The surface that this antibody Fv covered on its target, a bacterial DinB family protein, was helical, with threonines, methionines, histidines and other uncharged residues lying among several glutamates. Every structure and outcome described here was computed, and none came from an experiment.

Target sequence: MQTISASINPTFKTLIDELRDTCLETVKLINQMEIEHLTEDQMEEILGELSVSVMHLQMHAGFVKEEIDKED

Starting design: VH: QVQLQESGPELVKPGASVKISCKASGYDFTSSYLSWVKQSNGKSLEWIGIIQFLSDSANYNQKFKGKATLTVDQASSTAYMQLNSLTSEDSAVYYCVRDEDLLEYLDYWGQGTTLTVSS VL: DIVLTQSPSSIYASLGERVTLTCKASQDIRKYVNWFQQKPGKSPKTLIYRTSNLFDGVPSRFSGGGSGQDYSLTISSLEFEDIGIYYCLQTYSDPPTFGGGTRLEIK

Here is the predicted structure of the unmutated complex.
Amino acid sequence: MQTISASINPTFKTLIDELRDTCLETVKLINQMEIEHLTEDQMEEILGELSVSVMHLQMHAGFVKEEIDKED
Amino acid sequence: QVQLQESGPELVKPGASVKISCKASGYDFTSSYLSWVKQSNGKSLEWIGIIQFLSDSANYNQKFKGKATLTVDQASSTAYMQLNSLTSEDSAVYYCVRDEDLLEYLDYWGQGTTLTVSS
Amino acid sequence: DIVLTQSPSSIYASLGERVTLTCKASQDIRKYVNWFQQKPGKSPKTLIYRTSNLFDGVPSRFSGGGSGQDYSLTISSLEFEDIGIYYCLQTYSDPPTFGGGTRLEIK
Repeated sequence: MQTISASINPTFKTLIDELRDTCLETVKLINQMEIEHLTEDQMEEILGELSVSVMHLQMHAGFVKEEIDKED
Repeated sequence: QVQLQESGPELVKPGASVKISCKASGYDFTSSYLSWVKQSNGKSLEWIGIIQFLSDSANYNQKFKGKATLTVDQASSTAYMQLNSLTSEDSAVYYCVRDEDLLEYLDYWGQGTTLTVSS
Repeated sequence: DIVLTQSPSSIYASLGERVTLTCKASQDIRKYVNWFQQKPGKSPKTLIYRTSNLFDGVPSRFSGGGSGQDYSLTISSLEFEDIGIYYCLQTYSDPPTFGGGTRLEIK
């Protein structure tokens, strides 16, 4: 039986990096919603970006979970 | 040059399954996605799902869950779509499409695979 | 699902004419609109992403615009190679959805 490296495999690392980036973008957009004196147009733009960011987050979370579930 | 080469036309009976292939070449697959699109009656387009080439992980349009299964063979740079329990409503042209940034840049389309389901 | 309505279903126009194709969404899609061209007998080709950005190699006679629920693709001077079907796609909401297409013919 061959010892498996403790490091994260390259595929999983890529998926985790993509998930992290999406999480950071989502948090950034949430923080932008809290800025004082936003115009109605500015708030609508932030919500639009947030809606897409959340959709991407859902997909990336799914990819990561499936990769985790492949481990025996 | 980016190329997406799909498998040839299929003529199948109702109730059967079919597996369509899409061989990718000419680009780096590590951060790339592949979408599948159904074109019915030479006109109506529907998004089926998206698969991440590196991870073999897919996200589906709920309409096609159970109908379609998306996979990849990384070694051959080939994506597959299996369609199950075929009916005449599954008769269509099926495209694979490269997606550079998760539904942002659907930039290169395969030539299409014609599926005919006949009784 | 977000419905994209492209009307009319067919446009007949003369060479050199300015042609505008429309895409109306059932809700605000925040400029997440792509446009594709499908020439007769060919697979679709991407023209425009995010409402107004031309893909590399797309002729400058094509332009896109709009906001909210109302989007358009304009061909400033129609050429005979432009015949085909044009589709819009929204990527704002899962699942992404296509319009029904507008067929462009030369008189």

Binder residues carry H: or L: for the heavy or light chain, target residues have no prefix, and numbering is sequential along each chain. Each variant was built on the current lead, initially the starting design, and compared with it.

## Variant 1: H:54 and L:30

H:Leu54 to Tyr altered a CDR-H2 residue resting against Thr11 and Thr14. L:Arg30 to Glu replaced a CDR-L1 residue that touched Gly48 and hydrogen-bonded to the Glu44 backbone. The variant scored about level and was not kept. Tyrosine retained both threonine contacts, while glutamate brought a like charge near Glu44 without evident net cost.

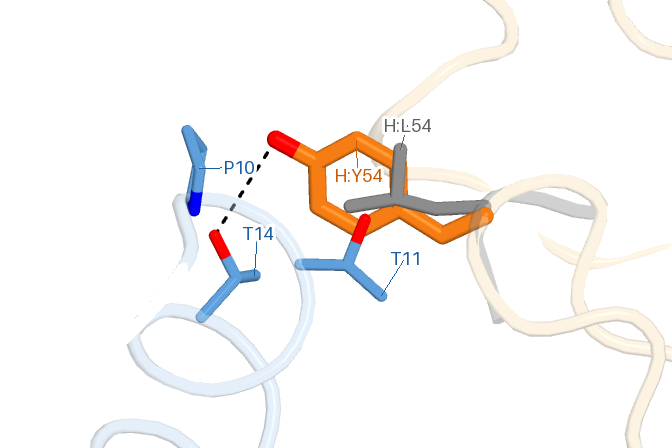
H:Leu54 to Tyr beside Pro10, Thr11 and Thr14, with the old side chain gray, the new one orange and target residues blue. These views use one predicted model apiece and draw its polar contacts as dashes; the discussion ignores those that don't recur across predictions.

## Variant 2: H:31 and H:104

H:Ser31 to Glu in CDR-H1 accompanied H:Glu104 to Asp in CDR-H3. The serine had grazed Glu18, and the glutamate Val52 and His56. Predicted binding hardly moved, and the lead stayed. The model was too uncertain to place either new side chain.

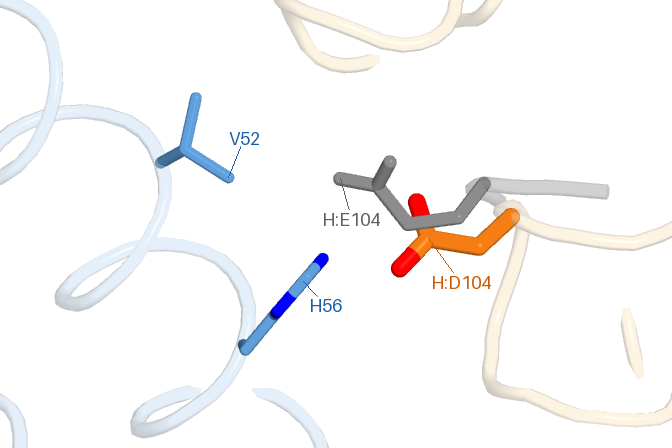
H:Glu104 to Asp near Val52 and His56.

## Variant 3: L:94

L:Asp94 to Ile changed a CDR-L3 residue lying against Met55. The result was a near tie in silico, leaving the lead unchanged. Isoleucine might seem a natural partner for methionine, but its placement was unreliable.

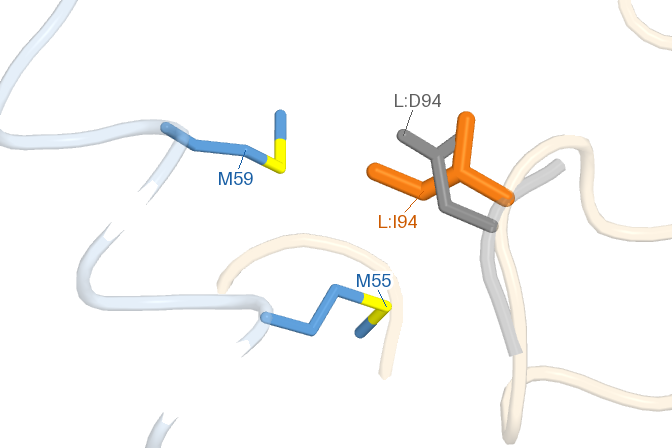
L:Asp94 to Ile near Met55 and Met59.

## Variant 4: L:30

L:Arg30 to His replaced the arginine that touched Gly48 and bonded to the Glu44 backbone. This variant outperformed the starting design in silico and became the current lead. Histidine lay against both residues without the hydrogen bond, and H:Leu103 reached Met59. A compact ring may fit well beside glycine, which has no side chain to obstruct it.

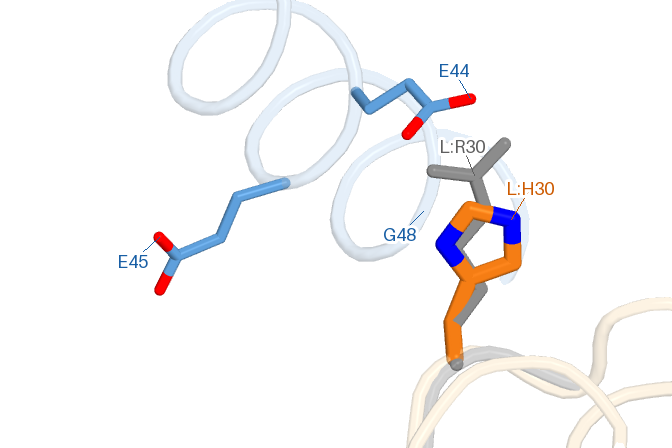
L:Arg30 to His beside Glu44, Glu45 and Gly48.

## Variant 5: H:55 and H:103

H:Ser55 to Pro was paired with H:Leu103 to Ile. The serine had touched Leu15 and made a backbone hydrogen bond to Lys70, while the leucine met Met59. The modelled interface deteriorated, and both changes were dropped. Isoleucine still met Met59, and proline touched Thr11 and Leu15, but the Lys70 bond vanished, as did one between L:Tyr32 and Glu49. Proline's rigid backbone may have disturbed CDR-H2, though neither change was tested alone.

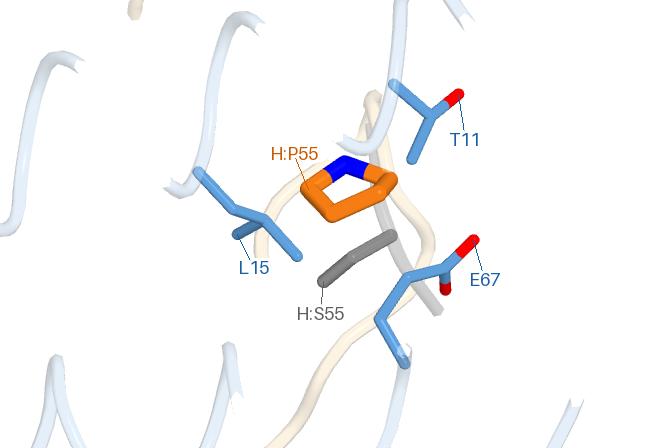
H:Ser55 to Pro near Thr11, Leu15 and Glu67.

## Variant 6: L:92

L:Tyr92 to Phe removed the hydroxyl from a CDR-L3 ring set against Gly48, Ser51 and Val52. The change was predicted to strengthen binding and was carried forward. Phenylalanine kept the same partners. The hydroxyl had made no hydrogen bond to the target, so removing it may have spared the cost of burying a polar group.

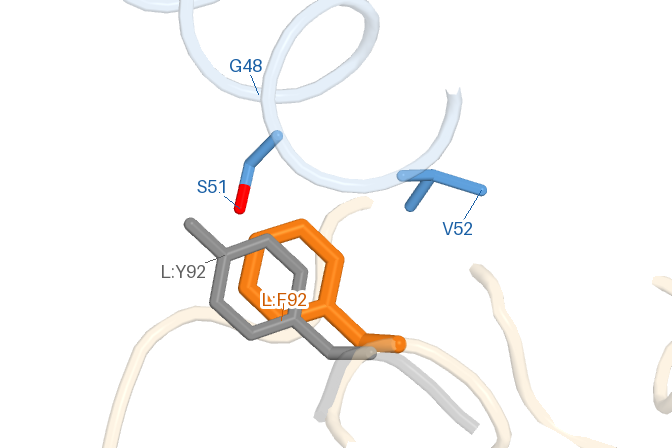
L:Tyr92 to Phe against Gly48, Ser51 and Val52.

## Variant 7: H:57

H:Ser57 to Leu enlarged a CDR-H2 residue that now touched Phe63 and hydrogen-bonded to Glu66. The variant was inferior by the score and was discarded. Leucine contacted both residues but could not form the bond, and its greasy bulk probably suited the neighboring carboxylate poorly.

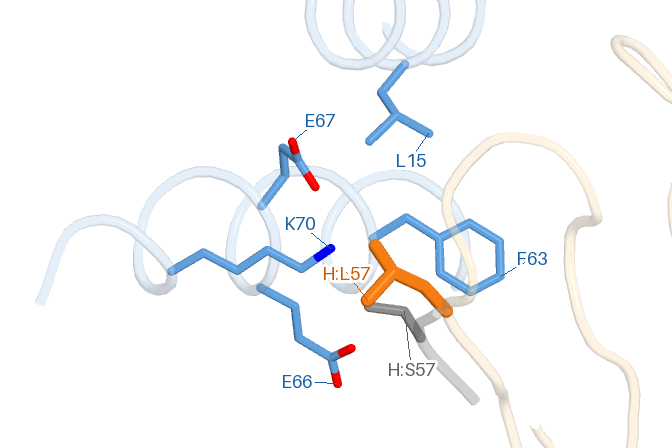
H:Ser57 to Leu among Leu15, Phe63, Glu66, Glu67 and Lys70.

## Variant 8: H:56 and L:91

H:Asp56 to Gly came with L:Thr91 to Leu. The aspartate had only brushed Glu66 and Lys70, and the threonine Met55. The modelled interface improved, and both changes entered the lead. Glycine made no lasting target contact, leucine remained marginal to Met55, and H:Leu54 regained a Thr11 contact lost in variant 6. These contacts explain little. Removing an acid near Glu66 or reshaping either loop could have helped.

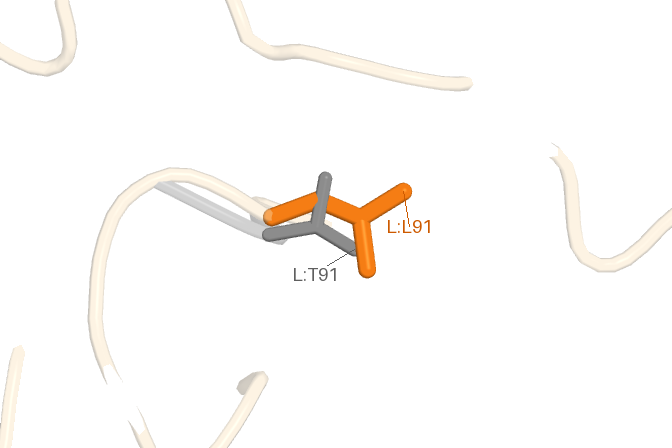
L:Thr91 to Leu, with no target residue close enough to be drawn.

## Variant 9: H:54 and L:32

H:Leu54 to Tyr, at Thr11 and Thr14, was combined with L:Tyr32 to Met in CDR-L1, where the tyrosine had touched Val52 and hydrogen-bonded to Glu49. The pair underperformed in silico and was not kept. H:Tyr54 shifted to Pro10 and Thr11, while methionine held only Val52. Since H:Tyr54 had appeared in the neutral variant 1, losing the light-chain tyrosine was the likelier cause.

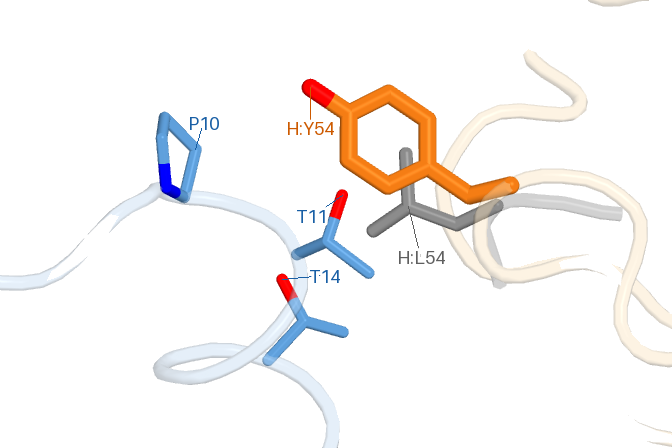
H:Leu54 to Tyr near Pro10, Thr11 and Thr14.

## Variant 10: H:54 and H:55

H:Leu54 to Val and H:Ser55 to Ala trimmed the residues contacting Thr11 and Thr14, and Leu15 and Lys70, respectively. The score was essentially unchanged, so the lead stood. Valine touched only Thr11. Alanine preserved the Leu15 contact and backbone bond to Lys70, suggesting that the serine hydroxyl was dispensable.

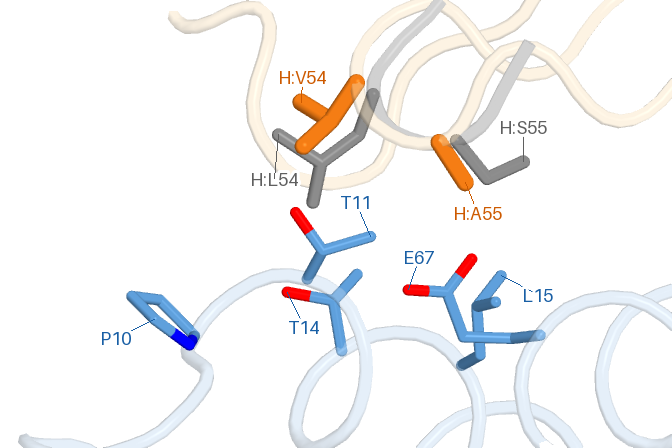
H:Leu54 to Val and H:Ser55 to Ala near Pro10, Thr11, Thr14, Leu15 and Glu67.

## Variant 11: H:54

H:Leu54 to Val was tried alone, again opposite Thr11 and Thr14. Predicted binding held steady, and the lead remained. Valine touched both threonines and made a backbone hydrogen bond to Thr11. H:Gln52 traded Leu15 for a bond to Glu18, and H:Ser55 lost its Lys70 bond, so gains and losses may have balanced.

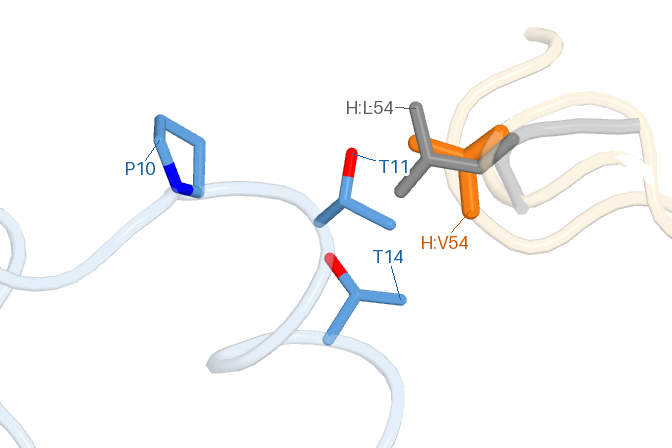
H:Leu54 to Val beside Pro10, Thr11 and Thr14.

## Variant 12: H:102

H:Leu102 to Asp changed a CDR-H3 residue nestled among His56, Met59, His60 and Phe63, its backbone hydrogen-bonded to His56. The change was predicted to weaken binding sharply and was rejected. Aspartate kept only a faint contact with His56. A short, charged side chain probably could neither fill this largely nonpolar site nor shed its water cheaply.

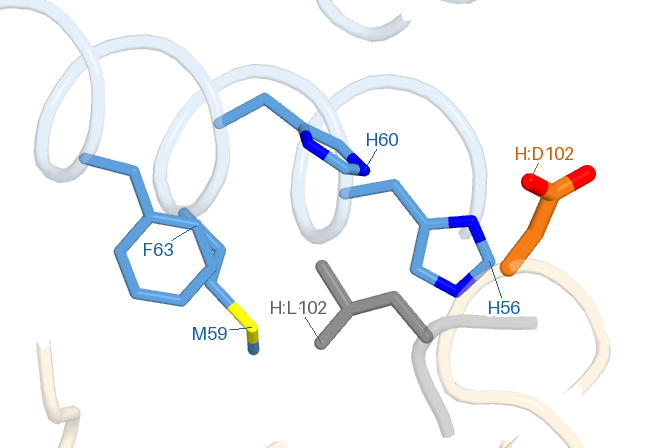
H:Leu102 to Asp among His56, Met59, His60 and Phe63.

## Variant 13: H:102

H:Leu102 to Tyr put an aromatic ring into the same site of His56, Met59, His60 and Phe63. It underperformed the lead in silico, so leucine stayed. Tyrosine kept the backbone bond but lost His60, and contacts elsewhere with Glu49, Met55 and Met59 slipped. The ring may have been too large to seat without displacing other loops.

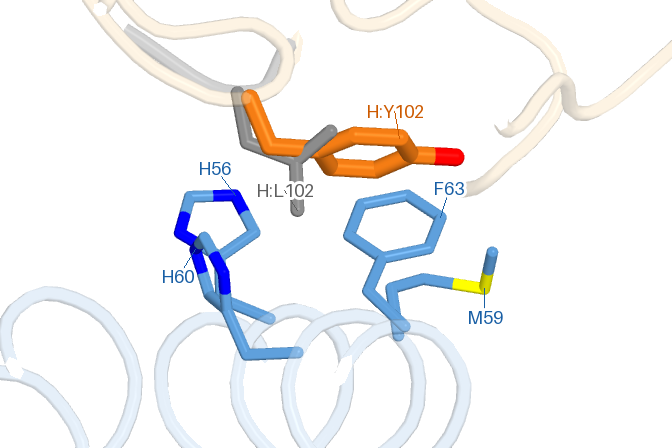
H:Leu102 to Tyr among His56, Met59, His60 and Phe63.

## Variant 14: H:54, H:55, H:57 and H:104

H:Leu54 to Val and H:Ser55 to Ala, facing Thr11, Thr14, Leu15 and Lys70, were joined by H:Ser57 to Gly and H:Glu104 to Arg. H:Ser57 had touched Phe63 and bonded to Glu66, while H:Glu104 had skimmed His56. The combination was superior by the score and became the current lead.

Valine and alanine behaved as in variant 10, glycine largely withdrew from the target, and arginine lay against His56 and hydrogen-bonded to it. As the first two changes had been neutral together, the gain plausibly involved the others, perhaps through a freer CDR-H2 or less negative charge facing an acidic target.

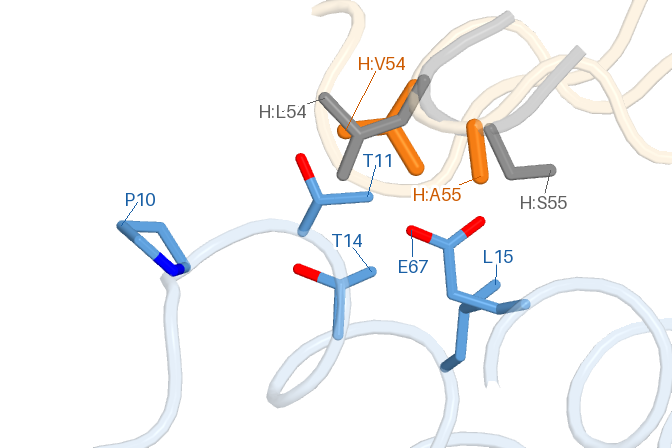
H:Leu54 to Val and H:Ser55 to Ala near Pro10, Thr11, Thr14, Leu15 and Glu67.

## Variant 15: H:104

H:Arg104 to Thr shortened the residue bonded to His56. The variant performed comparably in silico, and arginine was retained. Threonine scarcely reached His56, and L:Tyr32 lost its hold on Glu49. Apparently neither hydrogen bond was essential, so arginine's new contact was unlikely to explain the previous gain.

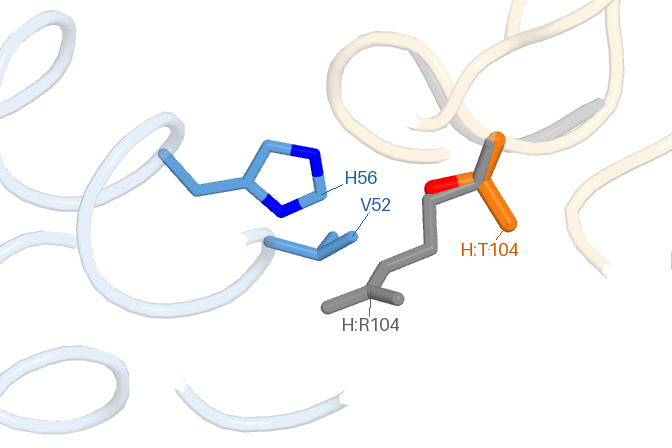
H:Arg104 to Thr near Val52 and His56.

## Variant 16: H:102 and L:32

H:Leu102 to Ile, amid His56, Met59, His60 and Phe63, was paired with L:Tyr32 to Asn, where the tyrosine had touched Val52 and bonded to Glu49. The modelled interface deteriorated, and neither change was kept. Isoleucine preserved leucine's contacts, whereas asparagine only grazed Val52, and the L:Arg50 salt bridge to Glu49 disappeared. This pointed toward the lost tyrosine, without clearing isoleucine.

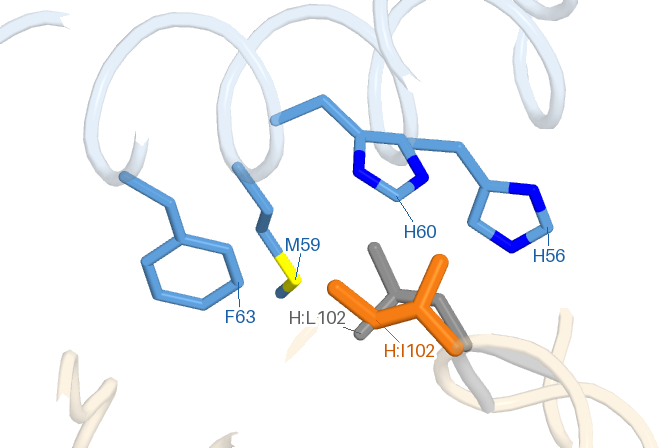
H:Leu102 to Ile among His56, Met59, His60 and Phe63.

## The resulting design

Variant 14 was the best overall, far outperforming the starting design in silico, with a confidently modelled interface. It carried H:Val54, H:Ala55, H:Gly56, H:Gly57, H:Arg104, L:His30, L:Leu91 and L:Phe92.

Final design: VH: QVQLQESGPELVKPGASVKISCKASGYDFTSSYLSWVKQSNGKSLEWIGIIQFVAGGANYNQKFKGKATLTVDQASSTAYMQLNSLTSEDSAVYYCVRDEDLLRYLDYWGQGTTLTVSS VL: DIVLTQSPSSIYASLGERVTLTCKASQDIHKYVNWFQQKPGKSPKTLIYRTSNLFDGVPSRFSGGGSGQDYSLTISSLEFEDIGIYYCLQLFSDPPTFGGGTRLEIK

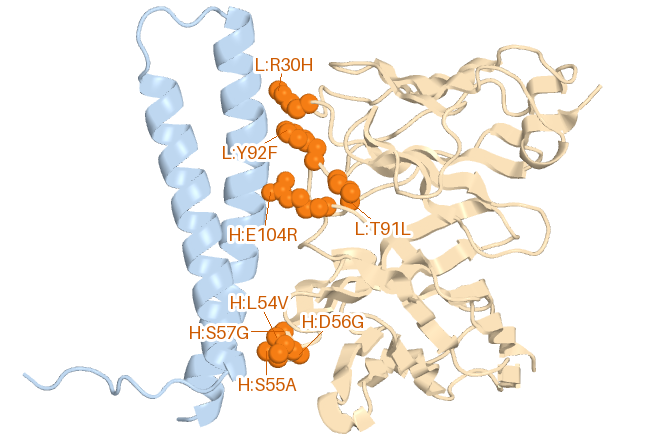
The final complex, with the target pale blue, the binder pale orange and side chains that differ from the start as orange spheres.

## What the target wanted

The predictions favored leucine at H:102, filling the site formed by His56, Met59, His60 and Phe63. They also favored rings along the Gly48 to Val52 stretch: histidine at L:30, phenylalanine at L:92 and tyrosine at L:32, beside the L:Arg50 salt bridge to Glu49. H:Ser31, H:Tyr33 and H:Gln52 hydrogen-bonded to Glu18 in the final model, although their importance was not isolated.

Small residues suited H:55 to H:57, while H:54, H:104 and L:94 tolerated substitution. The predictions argued most strongly against aspartate at H:102, and also against tyrosine there and leucine at H:57. On the weaker evidence of paired changes, they discouraged proline at H:55 and replacing L:Tyr32.